A binder for this site on the ribonuclease VapC, from Alphaproteobacteria, had to satisfy two kinds of chemistry at once. Leucine, methionine and phenylalanine side chains offered nonpolar surface for burial, but they lay among arginines and carboxylates, which are costly to strip of water without a polar partner.

Target sequence: MIIVDTNVLSELMRSEPSPRVRTRVDRQRSEQLWTTSITAMELYQGVARLGDSERKNRLIAAIYTMLNEDFAQRIASFDLEAALATASVAAERLKIGRPIEIRDTQIAGIAFSRNASIATRNVRHFSGLPIELINPWDFTGG

Starting minibinder, 64 residues: MLKIPSQYYLEDFWEENKDEDSEDFEEEEEEFEDVKDEVKDAKTFSEAYDLVEDFRDDVRRRRR

The two are predicted to dock like this:
């Protein structure tokens, strides 16, 4: 189970996604690729900031369809177990003097509660946690 | 397989770049529909992306 964070999904929706990111995704079984309700919120929030247009409307529709079709049954909720894990992650990071932003803490809490890895460009945001981290931009093909 | 990102880019590119007054419009529209069907059947993200990239590059070459 690999949780794909917001920066990875945003990259894949670009006109020219990184070849390393594409190849890393190609090698992963699709049933192992998950995202989170936190990432869903971030994607919609990011689009809401754009000016109103038909192009914006198409992007909103694409995000909705991706979440409900490509990630059908593979969106991890921020549920009670995730919330308890998030509190533990936040306390640990504060104790070592390295607090992280609430959204990243929530994604880490979800990943920890589900024994999932995190695929992200921002591995430093999650460093020192008992969570496997994958940076698709570092993929070498082998 | 992650299909929706490539389908979105294809449709966004087509809507932003189609030229209904072009001599090539009917050919390009037929190619768009063919690529759309091929993307639905692609087996990997990179296969779908390559189909879309090829279509984009063909349209851009005609418009010089």
């Amino acid at each position: 189970m690999i949780i794909v964070d917001t920066n990875v999904l945003s990259e894949l929706m670009r006109s020219e996604p990184s070849p390393r990111v594409r190849t890393r995704v190609d090698r992963q079984r699709s049933e192992q690729l998950w995202t989170t309700s936190i990432t869903a919120m971030e994607l919609y929030q990011g689009v809401a900031r754009l000016g109103d247009s038909e192009r914006k409307n198409r992007l909103i529709a694409a995000i909705y369809t991706m979440l409900n079709e490509d990630f059908a049954q593979r969106i991890a909720s921020f549920d009670l177990e995730a919330a308890l894990a998030t509190a533990s992650v936040a306390a640990e990071r504060l104790k070592i003097g390295r607090p992280i932003e609430i959204r990243d803490t929530q994604i880490a809490g979800i990943a920890f509660s589900r024994n999932a890895s995190i695929a992200t460009r921002n591995v430093r945001h999650f460093s020192g946690l008992p969570i496997e981290l994958i940076n698709p931009w570092d993929f070498t093909g082998g | 397989m992650l299909k929706i990102p490539s389908q979105y880019y294809l449709e966004d590119f087509w809507e932003e770049n189609k030229d209904e007054d072009s001599e090539d419009f009917e050919e390009e529209e037929e190619e768009f529909e063919d690529v759309k069907d091929e993307v639905k059947d692609a087996k990997t993200f990179s296969e779908a992306y390559d189909l879309v990239e090829d279509f984009r590059d063909d349209v851009r070459r005609r418009r010089r």

All complex structures were predicted, and every effect on binding was computed from them rather than measured. Each mutant was made from the best design so far, called the working design.

## Mutant 1: I4→T

Binder I4, in helix 1, rested against target A62, T65, M66 and D70, and its backbone hydrogen-bonded to D70. The swap was evaluated for its effect on binding, and the prediction was strongly unfavorable. No reliable pose emerged. Threonine retains isoleucine's branching but is smaller and polar, so lost nonpolar burial was the likely cause.

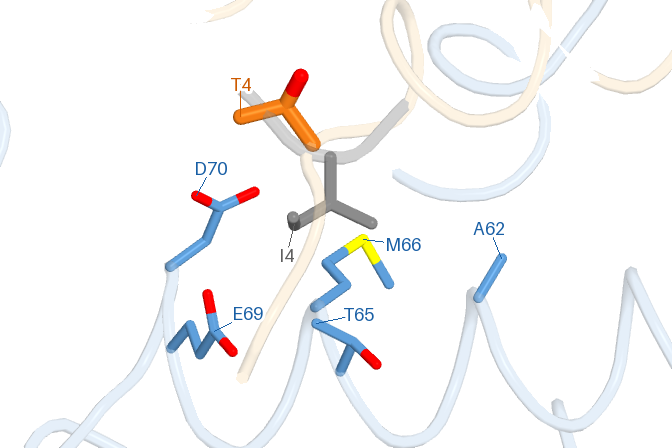
I4→T overlaid on the earlier pose, with the old side chain gray, the new one orange and target A62, T65, M66 and D70 blue. Throughout, dashed lines are the polar contacts of just the one model drawn; the text goes by what most predictions agree on, which may be fewer bonds.

## Mutant 2: K40→Y

Binder K40, in helix 2, had no persistent target contact. The K40→Y variant was expected to bind much more weakly than the working design. Its placement was uncertain, and the contacts offered no explanation.

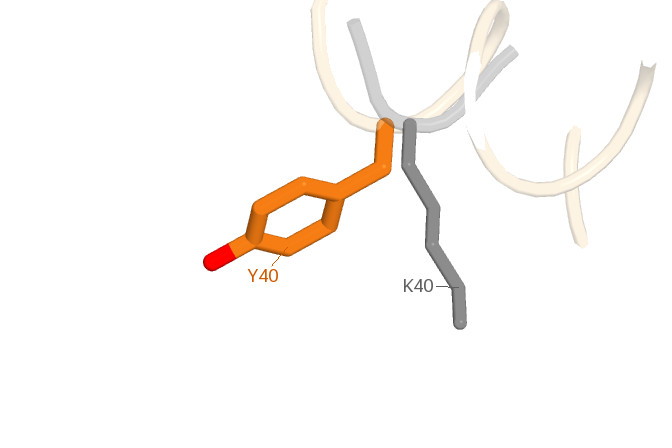
K40→Y, with no target residue near enough to draw.

## Mutant 3: I4→S and D12→Q

Binder I4 covered the patch around target M66, while D12, also in helix 1, formed salt bridges with target R55 and R58. The binder with both swaps was predicted to fall far short of the working design. It lacked a dependable pose, possibly through lost packing, lost charge pairing or both.

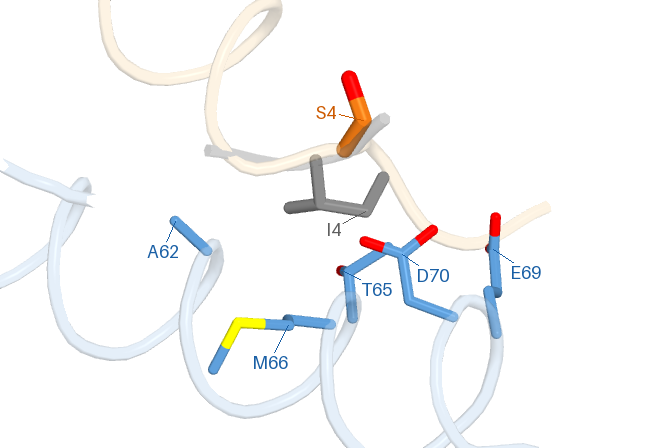
I4→S overlaid on the earlier pose, beside target A62, T65 and M66.

## Mutant 4: L2→V and D50→H

Binder L2, in the N-terminal loop, touched target D70 and F71, and D50, in helix 3, paired with target R22. Compared with the working design, this mutant showed a large loss of computed affinity. Its contacts were unresolved, and either the shorter side chain or the missing carboxylate could have been responsible.

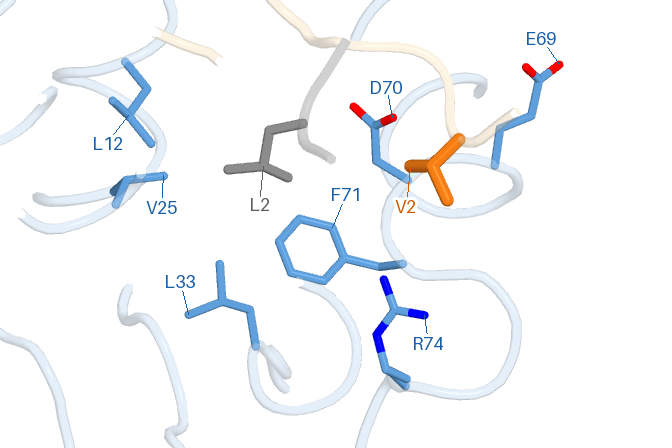
L2→V overlaid on the earlier pose, near target V25, L33, D70 and F71.

## Mutant 5: I4→K and F45→I

Binder I4 lay against target M66 and its neighbours, and F45, in helix 3, against target L12, P17 and R22. Introduced together, the swaps severely compromised predicted affinity. No clear binding mode remained. A charge on the nonpolar patch was a plausible cause, although neither swap was isolated.

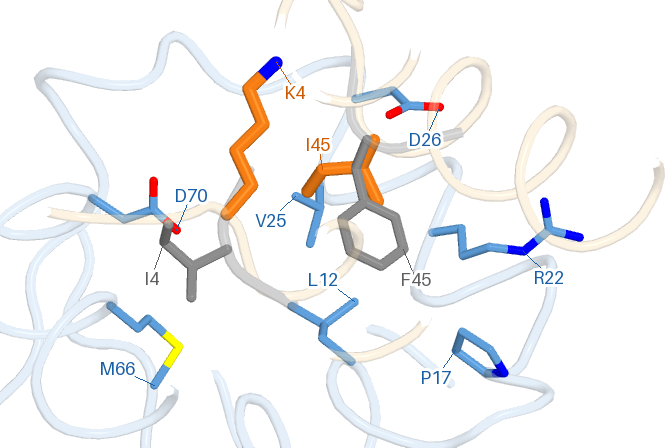
I4→K and F45→I overlaid on the earlier pose, with target L12, P17, R22 and M66.

## Mutant 6: L2→Q and E16→A

Binder L2 contacted target D70 and F71, while binder E16, in helix 1, touched target R55 and paired with R58. When the pair was evaluated for binding, the computed verdict was heavily unfavorable. The pose was indeterminate, perhaps because a nonpolar contact and a salt bridge were surrendered together.

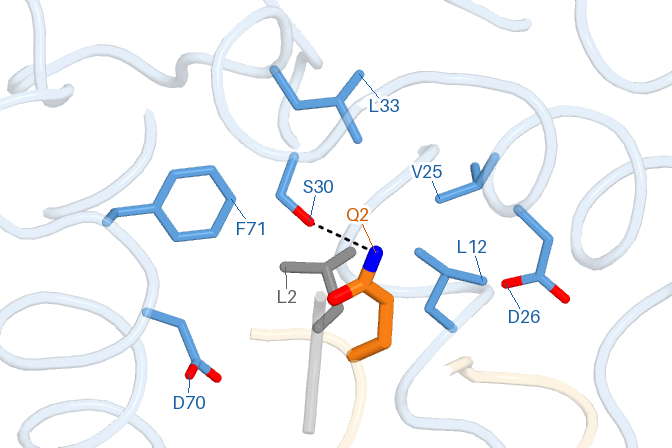
L2→Q among target V25, L33, D70 and F71.

## Mutant 7: I4→T and E27→D

Binder I4 occupied the target's M66 patch, whereas E27, in helix 2, made no lasting contact. Binding was expected to be far weaker than in the working design. The complex could not be modelled reliably, a result that I4→T alone had already produced.

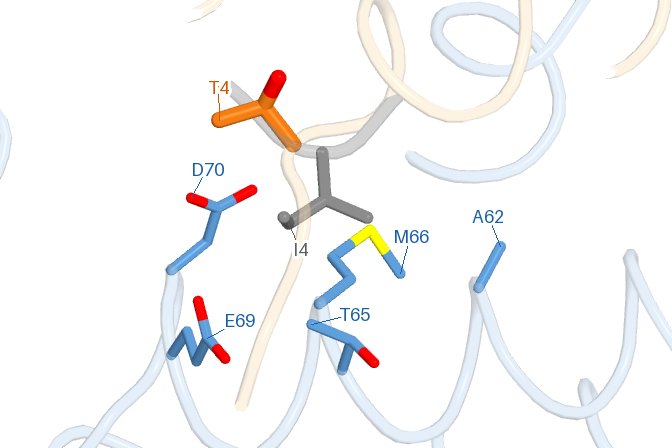
I4→T overlaid on the earlier pose, facing target T65, M66 and D70.

## Mutant 8: S46→N

Binder S46, in helix 3, hydrogen-bonded to target D26 through both backbone and side chain. The binder with S46→N was predicted to outbind the working design, and the swap was carried forward. N46 kept both bonds, nestled against D26 and added hydrogen bonds to target R22 and T23. The longer amide, both donor and acceptor, apparently outweighed the loss of binder Y49's bond to the target S15 backbone and binder D50's salt bridge to R22.

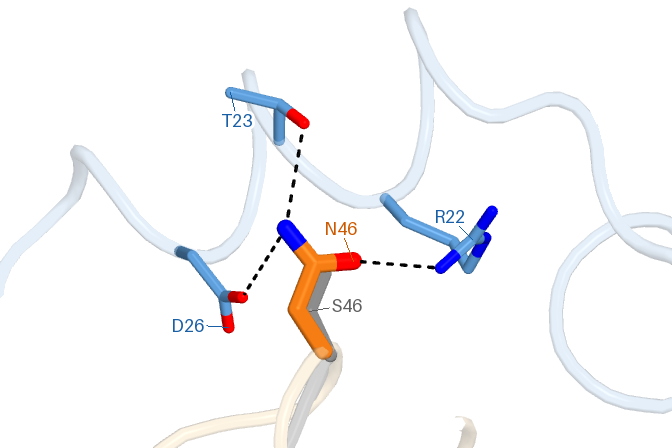
S46→N with target R22, T23 and D26.

## Mutant 9: I4→K and E15→K

In binder helix 1, I4 met the target's M66 patch and E15 leaned on target R58. Relative to the working design, modelled affinity dropped steeply. No trustworthy pose was found. One lysine may have resisted burial, and the other may have repelled the arginine.

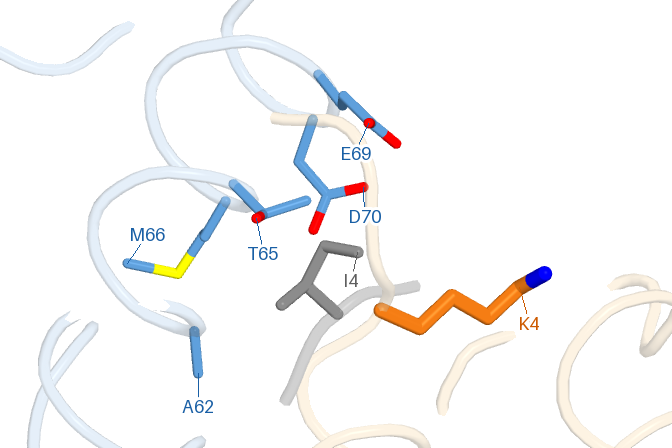
I4→K overlaid on the earlier pose, near target A62, M66 and D70.

## Mutant 10: T44→Q and F45→W

Binder T44, in the loop before helix 3, touched target D26, while F45 contacted target L12, P17 and R22. Together the swaps gave a greatly reduced predicted affinity and no settled pose. Tryptophan may have been too bulky, but its effect was inseparable from glutamine's.

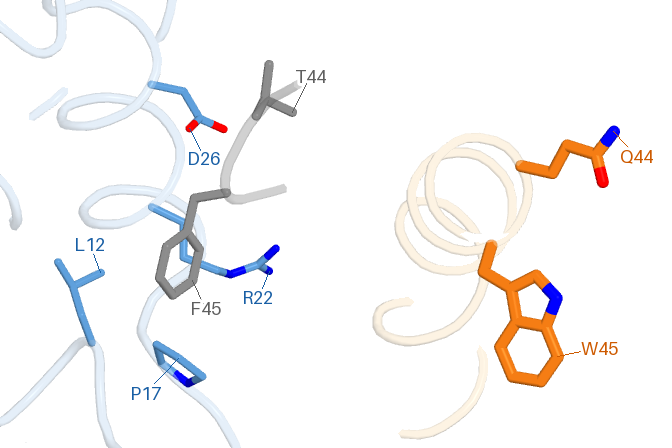
T44→Q and F45→W overlaid on the earlier pose, with target L12, P17, R22 and D26.

## Mutant 11: I4→F and N46→Q

Binder I4 sat on the target's M66 patch, and N46 bonded to target R22, T23 and D26. The computed effect on binding was markedly unfavorable. New contacts could not be assigned. Both side chains grew, and either might have spoiled a close fit.

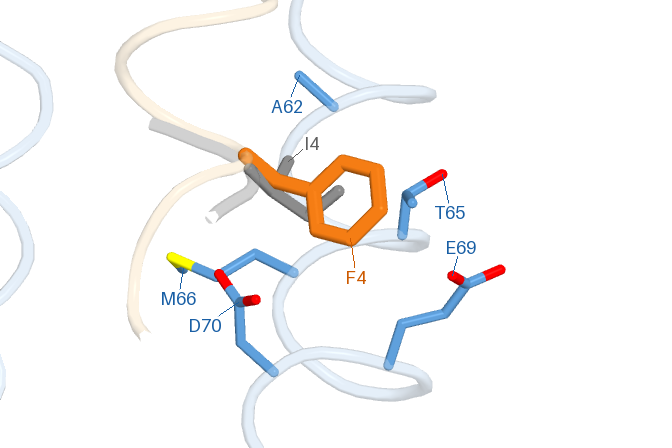
I4→F beside target A62, T65, M66 and D70.

## Mutant 12: I4→T

With N46 in place, binder I4 still touched target A62, T65, M66 and D70. The threonine variant was expected to bind far less tightly than the working design. Its pose was unreliable, suggesting that the added hydrogen bonds could not replace this packing.

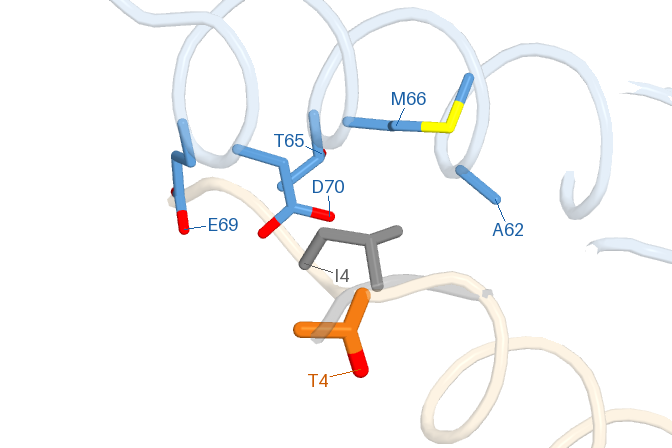
I4→T overlaid on the earlier pose, against target A62, M66 and E69.

## Mutant 13: K3→H and D50→W

Binder K3, in helix 1, bonded through its backbone to target D70, while D50 now only grazed target R22. The binder with both swaps was predicted to underperform the working design. H3 kept the backbone bond, and W50 likewise only brushed R22. Elsewhere, binder E16 lost its packing against target R55, binder Y49 parted from target E16, and binder E53 approached that same target glutamate. Looser packing and charge repulsion may have contributed.

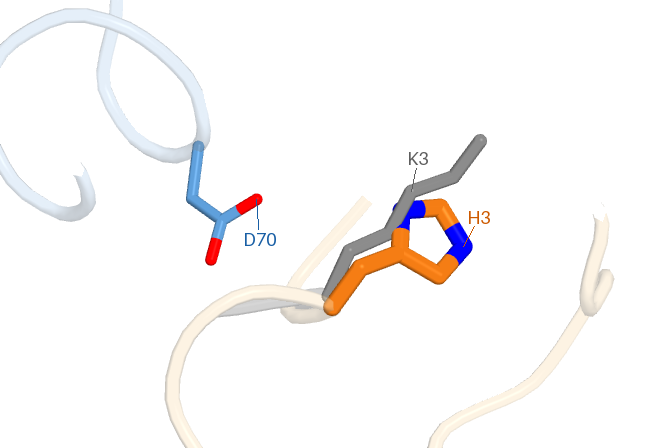
K3→H beside target D70.

## Mutant 14: Y9→V

Binder Y9, in helix 1, touched only target S15. Compared with the working design, the valine mutant gained predicted affinity, and the swap was retained. V9 contacted target M13 as well as S15, binder E16 gained a salt bridge to target R55, and binder T44 left target D26. A compact, branched side chain probably fitted beside the methionine better than a broad ring.

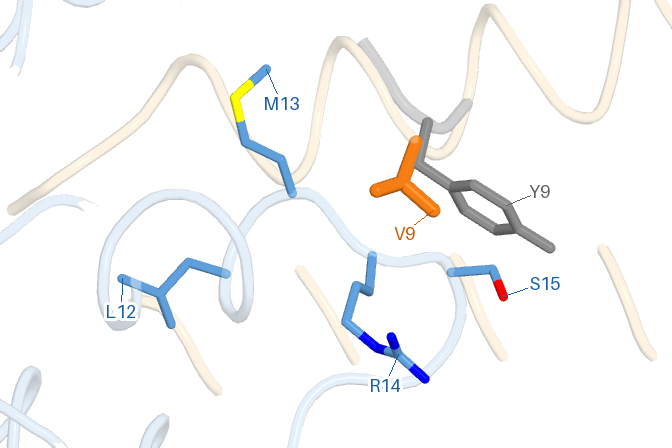
Y9→V with target L12, M13, R14 and S15.

## Mutant 15: I4→T

In the binder carrying V9 and N46, I4 remained on the target's M66 patch. Introduced here, threonine sharply lowered computed affinity. The binding mode was again undefined, implying that nonpolar bulk was still needed there.

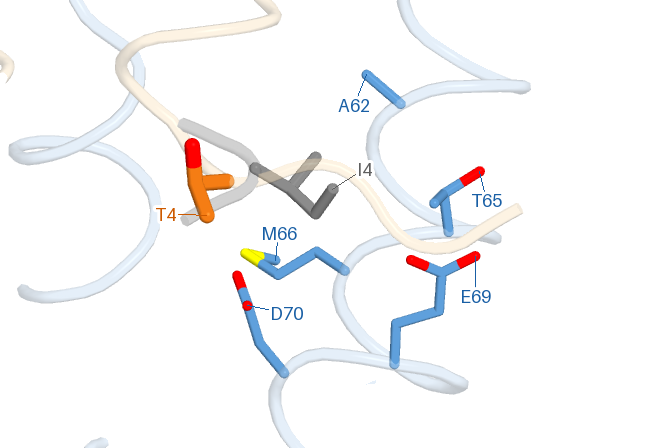
I4→T overlaid on the earlier pose, alongside target T65, M66 and D70.

## Mutant 16: V9→I and F45→M

Binder V9 touched target M13 and S15, while F45 lay against target L12 and R22 and bonded through its backbone to D26. The swaps were evaluated together, the prediction was favorable, and both were kept. I9 additionally reached target R14 and P17. M45 retained L12 and the backbone bond but exchanged R22 for packing against V25 and D26.

Binder D50 regained its salt bridge to target R22, and Y49 bonded to the target L12 backbone while leaving target E16. Binder N46 settled against R22, giving up its packing and side-chain bond with D26. Better filling of the nonpolar surface was a reasonable explanation, though neither swap could be credited alone.

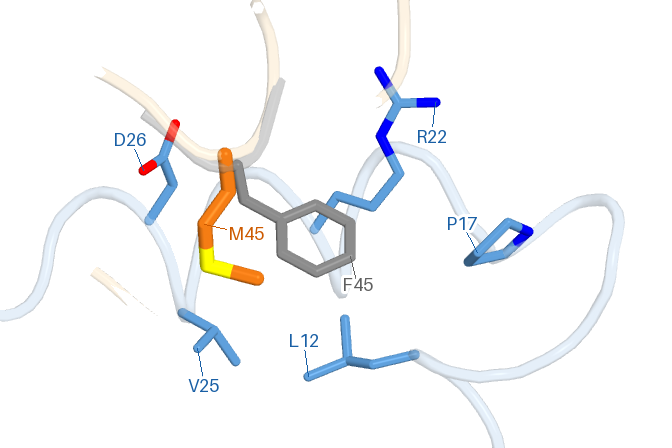
F45→M among target L12, R22, V25 and D26.

## Mutant 17: I9→M

Binder I9 contacted target M13, R14, S15 and P17. The methionine variant was expected to bind more weakly than the working design. M9 kept only S15 and P17. Binder T44 and M45 gained contacts with target D26 and R22, respectively, but Y49 lost its bond to target L12, and D50 and E53 lost their salt bridges to R22. Like tyrosine, methionine missed M13, suggesting that branching near the backbone suited this position.

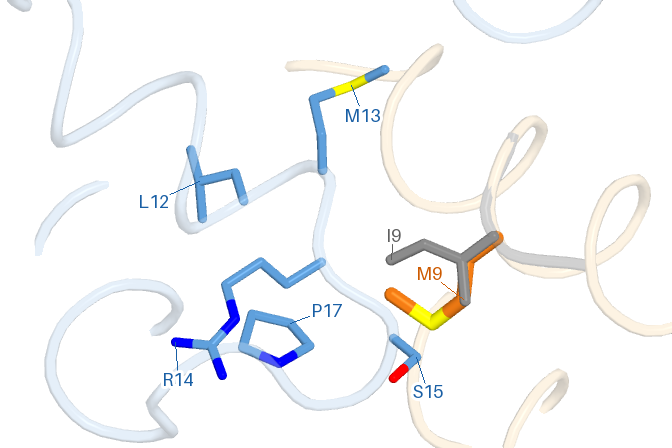
I9→M with target M13, R14, S15 and P17.

## The resulting design

The best design overall was mutant 16, which carried Y9→I, F45→M and S46→N relative to the start. It was predicted to bind far better than the starting minibinder, with a confidently modelled interface.

Final sequence: MLKIPSQYILEDFWEENKDEDSEDFEEEEEEFEDVKDEVKDAKTMNEAYDLVEDFRDDVRRRRR

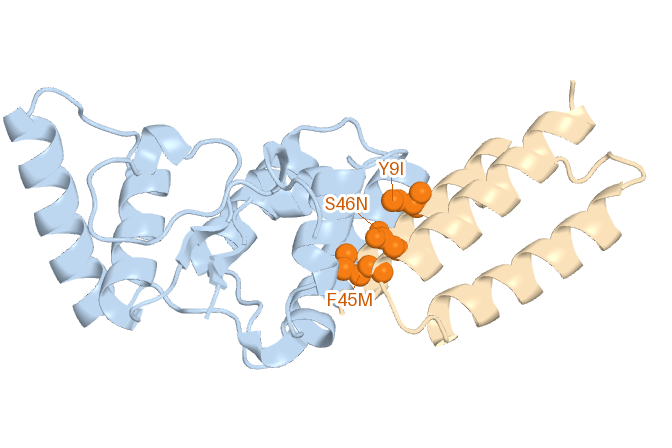
The whole final complex, with the target pale blue, the binder pale orange and side chains differing from the start as orange spheres.

The predictions favored a nonpolar face built around binder I4 on target A62, T65 and M66, flanked by binder L2, P5 and Y8. They preferred a branched aliphatic residue at binder position 9, against target M13. In helix 3 they favored asparagine at 46, bonding to target R22 and T23, and, in company with I9, methionine at 45 against target L12 and V25. Binder carboxylates met the target's arginines, D12 and E16 pairing with R55 and R58, and D50 and E53 with R22, although none was tested alone.

The swaps most clearly disfavored were threonine at binder position 4, methionine in place of I9 and, for unexplained reasons, tyrosine at 40. Serine, lysine or phenylalanine at 4, replacements of L2, isoleucine or tryptophan at 45 and removal of interface carboxylates also fared poorly in the predictions, but only as parts of double mutants.